# Shaping a nanobody against an HPr family protein

How can one binder satisfy both the exposed edge of a strand, with its backbone hydrogen-bonding groups, and a neighbouring helix that mixes greasy and charged side chains? This site poses that problem on the HPr family phosphocarrier protein from Ligaoa zhengdingensis. All structures here are models, and every outcome is predicted from them rather than measured.

The target: MKQKSIVLEAPCDIYNSRARDLHYAIQESGGEVFIEKLSSHKSCRGTHLLPILSLGIEKGDQIRLSTSDGHTDLPDLVRVLYQ

The starting nanobody: QVQLQESGGGLVQAGGSLRLSCAASGSIDNIFLMGWYRQAPGKEREFVAGIFSDGSTAYADSVKGRFTISRDNAKNTVYLQMNSLKPEDTAVYYCAVLKLSEVDDDDTLTIGPKYWGQGTQVTVSS

Backbone model:
Amino acid sequence: MKQKSIVLEAPCDIYNSRARDLHYAIQESGGEVFIEKLSSHKSCRGTHLLPILSLGIEKGDQIRLSTSDGHTDLPDLVRVLYQ
Amino acid sequence: QVQLQESGGGLVQAGGSLRLSCAASGSIDNIFLMGWYRQAPGKEREFVAGIFSDGSTAYADSVKGRFTISRDNAKNTVYLQMNSLKPEDTAVYYCAVLKLSEVDDDDTLTIGPKYWGQGTQVTVSS
């Protein structure tokens, strides 16, 4: 199965309700999704909220979401960040 | 490659309304989001409202319930109806298009490049 990822400039800080919204969206997708802050090369699984908060993603940071299952709609997941 | 033309800005008293328009032309395929950002003096540009390719919308918390975004697909134009305006809404409003592009042999999508309009000033006086 081919690895899929999406790269974007974070539209918001991801350490308040946005981190929770992203976490829940990933859980609801049922996929294995990883989140990476590109400047620091730190990453985590999106299935746990505390690791997402620990990434320290701020508005404007380049981030990557990736999945190994090939069926997760990554563009749909990142929509929750636009609020 | 994408040209954006904004209109509709101006001076309005608090509690008033304005309607912004943005017409897109050029290479307008593969749009992830079309919408509006704003930048007040001394602040960074921030997201206001957008329409995704499937027609769903998103709003910044500060404008929910007051602003409504809509799209005319035939004209490739988005509109921002701004009601109950506050002095805090004073900013240059920029139309934006974020495209969805493919890199690295289908393995990676990128949201970008981002295209900007020239900006339209919205000033809300008390």

Numbering runs sequentially along each chain, without an antibody scheme. The nanobody's CDR3 loop pairs with the target's strand at Ser5 and Val7, while CDR1, CDR2 and the framework gather around the target's Pro75, Val78, Arg79 and Tyr82. Each mutant carries replacements in the nanobody and is compared with the incumbent, the best design so far.

## Leucine 98 to threonine, isoleucine 111 to methionine

Q: How does CDR3 take one smaller side chain and one more flexible?

A: Computed binding goes down. Thr98 lacks leucine's contact with the target's Tyr82. Met111 keeps its backbone bond to the target's Val7 but trades Ile6 for Val78, perhaps fitting the strand less closely.

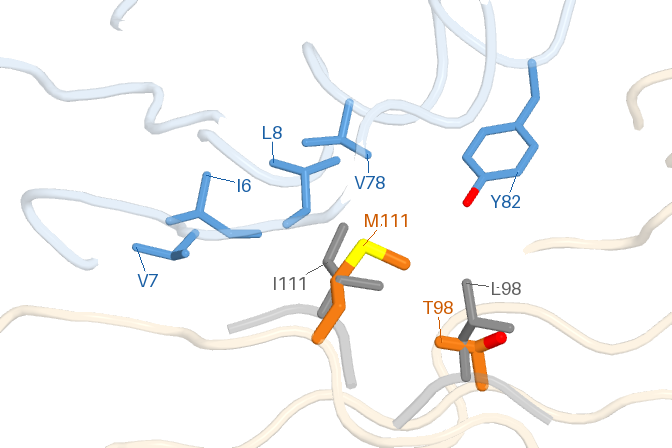
Isoleucine 111 to methionine and leucine 98 to threonine, old side chains gray and new orange, with the target's Ile6, Val7, Leu8, Val78 and Tyr82 in blue. In every panel, a dashed line is a polar contact in that particular model; the text follows the consensus of the predictions, so the two can differ.

## Leucine 98 to isoleucine, leucine 109 to valine

Q: What if both CDR3 replacements stay aliphatic?

A: Predicted affinity holds about level, so the incumbent stays. Ile98 lets go of the target's Tyr82, suggesting that contact is dispensable. Val109 exchanges the target's Pro75 for Gln3 while preserving the strand pairing.

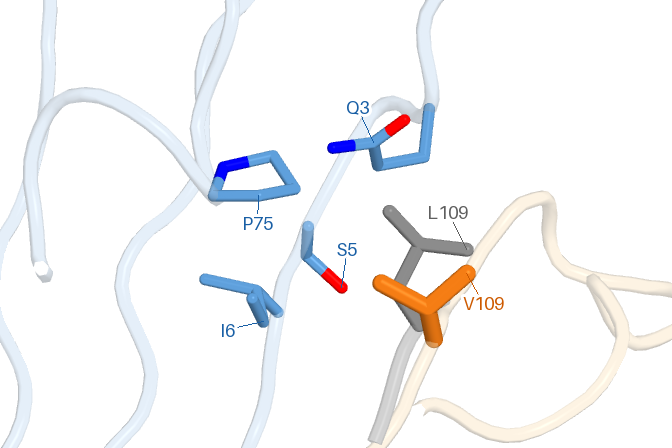
Leucine 109 to valine, with the target's Gln3, Ser5, Ile6 and Pro75.

## Serine 101 to threonine, glutamate 102 to leucine

Q: Does it matter if CDR3 gains a methyl and loses a charge?

A: The modelled interface improves, and both replacements carry forward. Neither original residue holds the target steadily. Thr101 still does not, but Leu102 rests against the target's Gln3, a possible contributor.

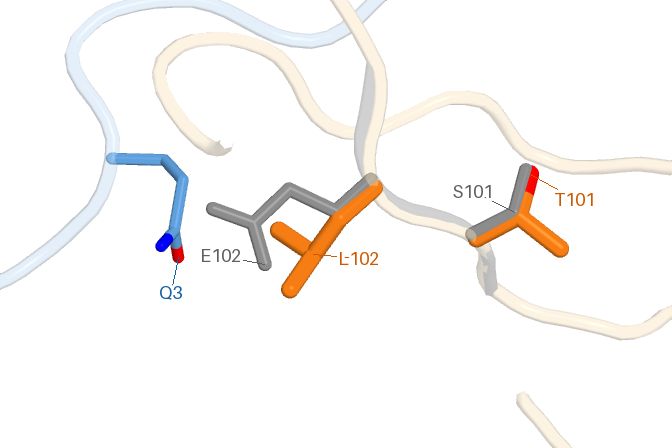
Glutamate 102 to leucine and serine 101 to threonine, with the target's Gln3.

## Phenylalanine 52 to tyrosine, leucine 109 to serine

Q: What do new hydroxyls in CDR2 and CDR3 bring?

A: Predicted affinity falls steeply. Tyr52 swaps packing against the target's Tyr82 for a hydrogen bond to its backbone. Ser109 remains paired with the strand but leaves the target's Gln3, Ile6 and Pro75 uncovered. Lost nonpolar contact is the likely cost.

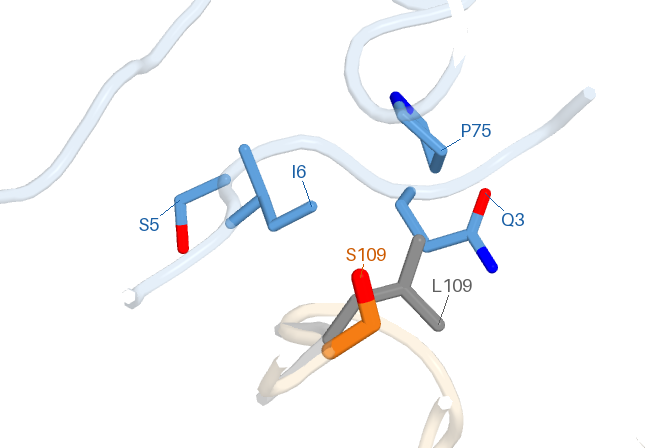
Leucine 109 to serine, with the target's Gln3, Ser5, Ile6 and Pro75.

## Serine 53 to asparagine, leucine 102 to aspartate

Q: How about an amide in CDR2 and an acid in CDR3?

A: Computed binding is essentially unchanged, and the incumbent remains. Asn53 turns a faint contact with the target's Arg79 into a hydrogen bond, while Asp102 only grazes Gln3. These effects may cancel, or both may be small.

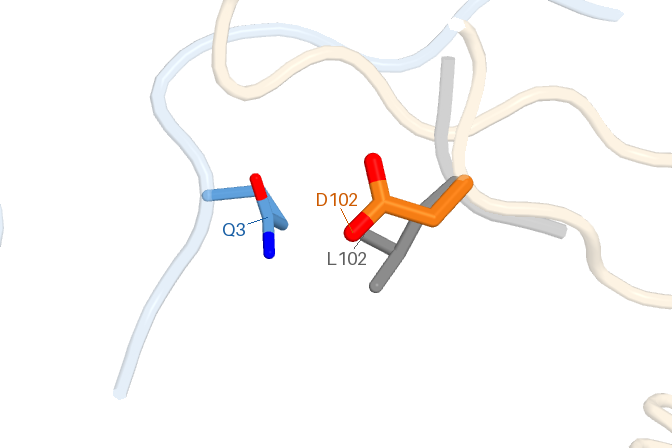
Leucine 102 to aspartate, with the target's Gln3.

## Leucine 33 to aspartate, phenylalanine 52 to tryptophan

Q: Can CDR1 take a charge while CDR2 takes a larger ring?

A: The modelled interface deteriorates badly. Trp52 retains the target's Arg79 and Tyr82, but Asp33 and framework Phe47 lose Tyr82. A carboxylate is probably a poor neighbour for that ring.

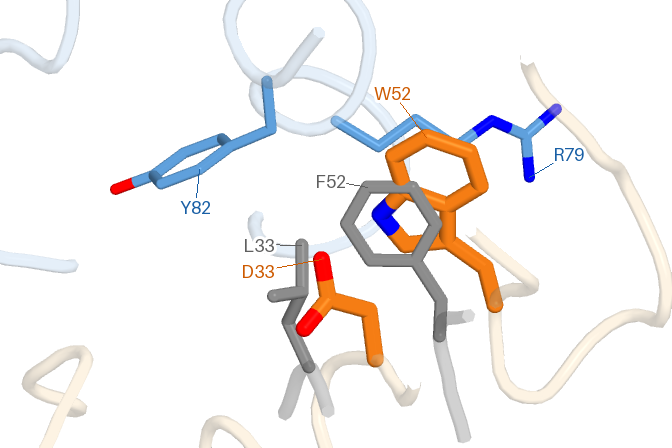
Phenylalanine 52 to tryptophan and leucine 33 to aspartate, with the target's Arg79 and Tyr82.

## Leucine 33 to glycine, aspartate 106 to serine

Q: What follows from trimming both CDR1 and CDR3?

A: Computed binding goes far down. Gly33 has no side chain to offer the target's Tyr82, and Ser106 loses the backbone hydrogen bond to Gln3. Both parts of the site appear to loosen.

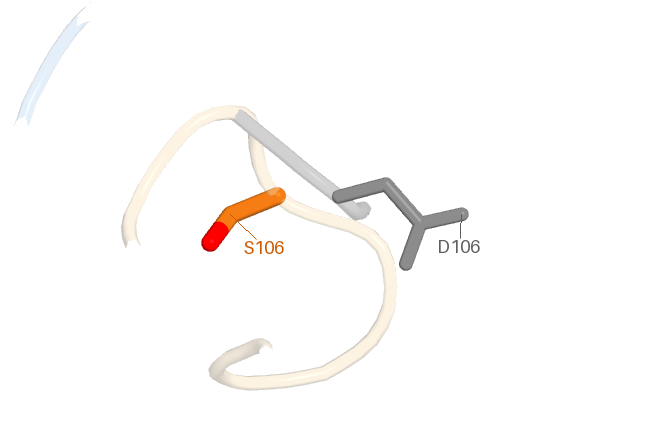
Aspartate 106 to serine, with no target residue near enough to draw.

## Phenylalanine 32 to tyrosine, phenylalanine 52 to glutamate

Q: What happens when these CDR1 and CDR2 positions become more polar?

A: Predicted affinity falls sharply, and the model cannot place the nanobody reliably. The original rings together cover the target's Pro75, Val78, Arg79 and Tyr82. Disturbing that cover may be responsible, but the new contacts are unknown.

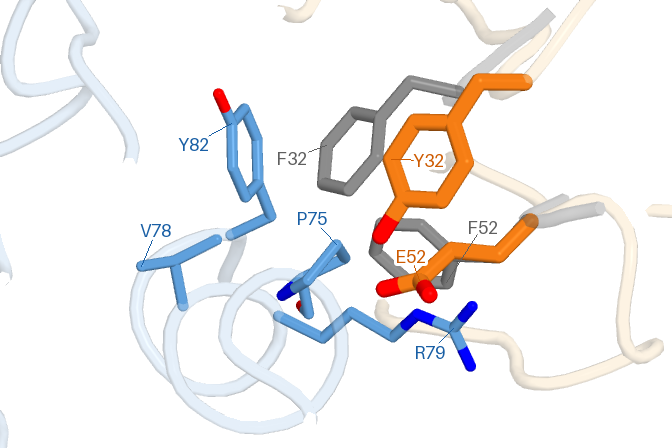
Phenylalanine 32 to tyrosine and phenylalanine 52 to glutamate, laid onto the earlier design's pose, with the target's Pro75, Val78, Arg79 and Tyr82.

## Serine 53 to glutamate, leucine 98 to tyrosine

Q: How does an acid in CDR2 combine with a ring in CDR3?

A: The modelled interface deteriorates. Glu53 gains a salt bridge to the target's Arg79, while Tyr98 only skims Tyr82. An exposed ion pair competes with water and may earn little, and the ring may be awkward to accommodate.

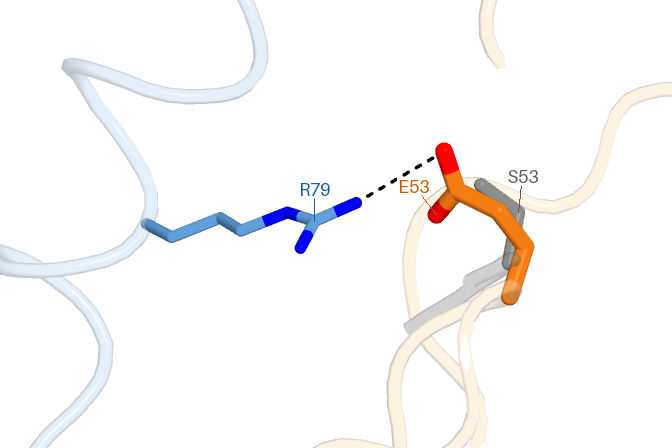
Serine 53 to glutamate, with the target's Arg79.

## Leucine 98 to asparagine, threonine 110 to isoleucine

Q: What if one CDR3 position turns polar and another greasy?

A: Predicted affinity rises, making this mutant the incumbent. Asn98 has less contact with the target's Tyr82 than leucine, and Ile110, like threonine, merely brushes Val7. The contacts do not explain the gain.

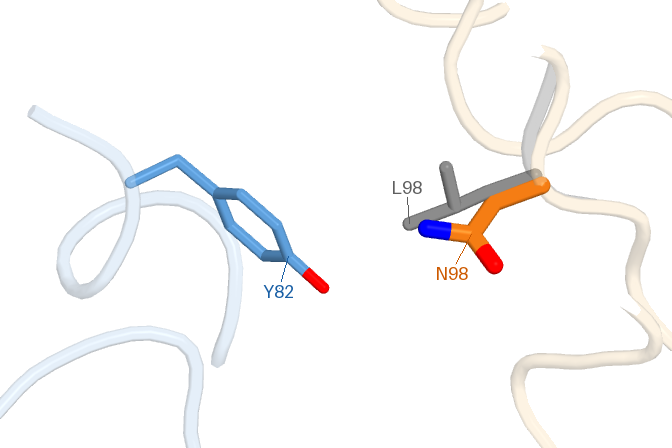
Leucine 98 to asparagine, with the target's Tyr82.

## Aspartate 107 to glutamate, leucine 109 to tryptophan

Q: How does CDR3 respond to larger side chains?

A: Computed binding goes down. Glu107 forms a salt bridge with the target's Lys2 but loses the backbone bond to Lys4. Trp109 keeps the target's Ile6 while giving up Gln3 and Pro75, so extra bulk seems to cover less.

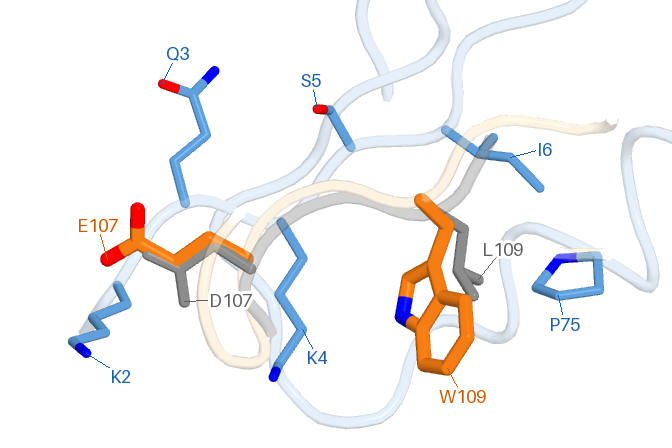
Leucine 109 to tryptophan and aspartate 107 to glutamate, with the target's Lys2, Gln3, Lys4, Ser5, Ile6 and Pro75.

## Leucine 33 to tyrosine, isoleucine 111 to leucine

Q: What about a ring in CDR1 and a shifted branch in CDR3?

A: Predicted affinity falls a long way. Tyr33 still meets the target's Tyr82, but neighbouring Phe32 loses Val78 and Tyr82. Leu111 abandons the target's Ile6 and touches Tyr82. Shape evidently matters alongside hydrophobicity.

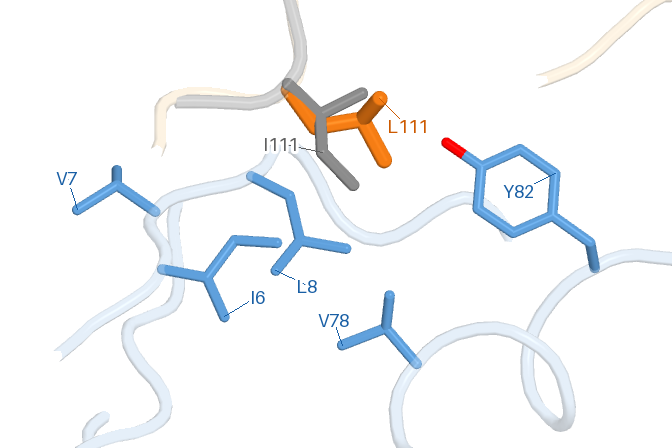
Isoleucine 111 to leucine, with the target's Ile6, Val7, Leu8, Val78 and Tyr82.

## Leucine 109 to tryptophan, isoleucine 110 to tyrosine

Q: How do adjacent aromatics fare in CDR3?

A: The modelled interface deteriorates severely. Tyr110 makes fuller contact with the target's Val7, but Trp109 again misses Gln3 and Pro75. The nanobody's Leu102 and Asp106 also release Gln3, suggesting that bulk displaces the loop.

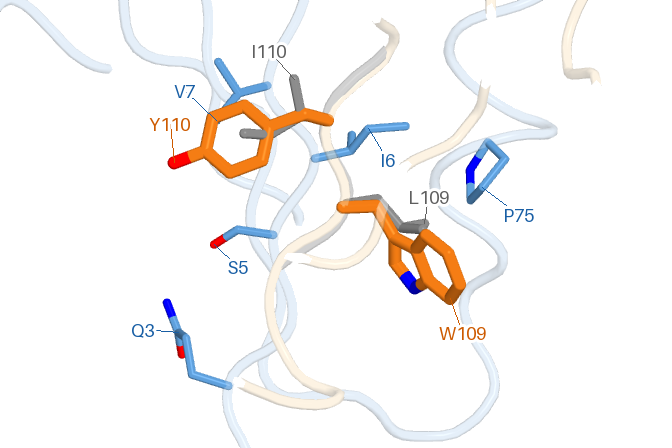
Leucine 109 to tryptophan and isoleucine 110 to tyrosine, with the target's Gln3, Ser5, Ile6, Val7 and Pro75.

## Phenylalanine 52 to leucine, aspartate 106 to arginine

Q: What if CDR2 loses a ring and CDR3 reverses a charge?

A: Computed binding goes down steeply. Leu52 holds the target's Arg79 but not Tyr82. Arg106 keeps the backbone bond to Gln3, though its charge may suit the target's lysine-bearing strand poorly.

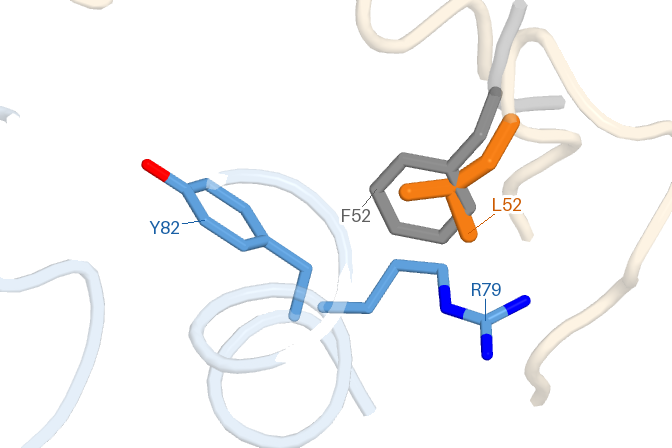
Phenylalanine 52 to leucine, with the target's Arg79 and Tyr82.

## Aspartate 54 to phenylalanine, leucine 109 to isoleucine

Q: What comes of exchanging a CDR2 acid for a ring, with an isomer swap in CDR3?

A: The modelled interface improves, and both replacements join the incumbent. Phe54 gives up the salt bridge to the target's Arg79 but spreads across Pro75, Asp76 and Arg79, also removing a negative charge near Asp76. Ile109 keeps leucine's contacts, and its branching generally suits strands. Either replacement could contribute.

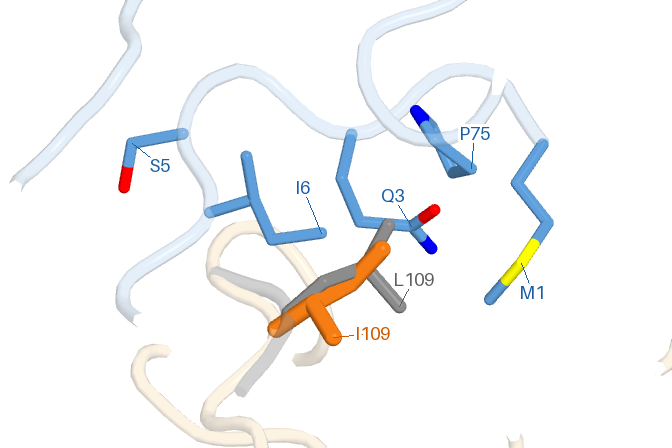
Leucine 109 to isoleucine, with the target's Met1, Gln3, Ser5, Ile6 and Pro75.

## Aspartate 107 to leucine, isoleucine 111 to methionine

Q: How does CDR3 handle a greasier residue and an unbranched one?

A: Predicted affinity falls heavily. Leu107 touches the target's Ser5 but loses the backbone bonds to Lys4 and Ser5. Met111 no longer holds the target's Ile6, Val7 or Leu8. The pairing appears to fray at both ends.

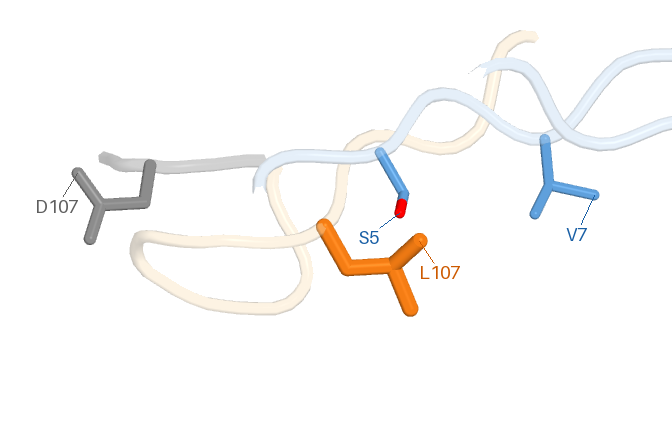
Aspartate 107 to leucine, the old binder laid onto the new pose, with the target's Ser5 and Val7.

## Aspartate 107 to glycine, isoleucine 109 to valine

Q: What do smaller side chains do in this stretch of CDR3?

A: Computed binding goes far down. Both residues keep their backbone bonds, but Val109 loses the target's Pro75, and Leu102 and Asp106 release Gln3. Valine is tolerated in an earlier mutant, so glycine's flexibility is a suspect, though an unproven one.

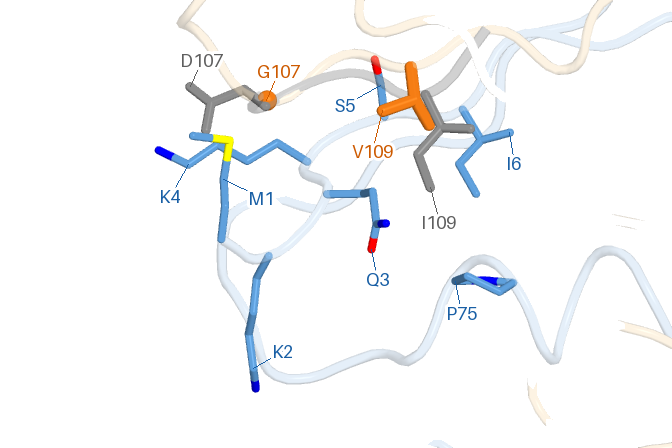
Isoleucine 109 to valine and aspartate 107 to glycine, with the target's Gln3, Lys4, Ser5, Ile6 and Pro75.

## The resulting design

The best design overall carries Phe54, Asn98, Thr101, Leu102, Ile109 and Ile110. Its predicted affinity is far above the start's, and its interface is modelled with confidence.

Its sequence: QVQLQESGGGLVQAGGSLRLSCAASGSIDNIFLMGWYRQAPGKEREFVAGIFSFGSTAYADSVKGRFTISRDNAKNTVYLQMNSLKPEDTAVYYCAVNKLTLVDDDDTIIIGPKYWGQGTQVTVSS

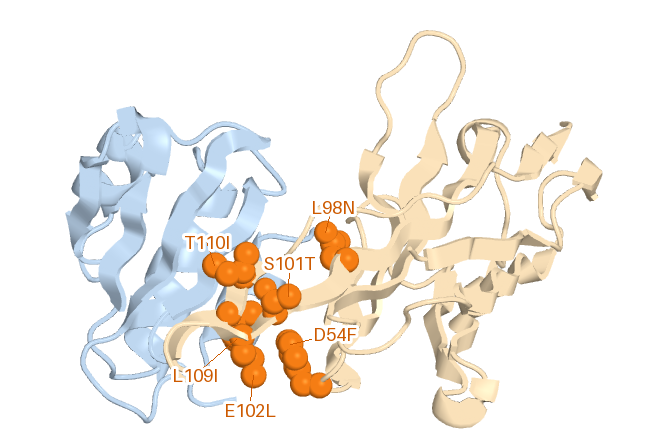
The final complex, target pale blue and nanobody pale orange, with side chains that differ from the start as orange spheres.

## What this target wants

Because the replacements come in pairs, single-position preferences are inferences. Along the strand, the predictions favor backbone pairing through the nanobody's Asp107, Ile109 and Ile111, with branched aliphatic side chains covering the target's Ile6, Leu8 and Pro75, and Asp106 bonded to Gln3. Around the target's helix and Tyr82, they favor nonpolar cover from the nanobody's Phe32, Leu33, Phe47, Phe52 and Phe54. Positions 98 and 102 can accept polar residues.

The predictions disfavor serine or tryptophan at 109, and every mutant that alters 33, 52, 106, 107 or 111 loses ground. Above all, they argue against giving up close packing or strand pairing for an extra salt bridge.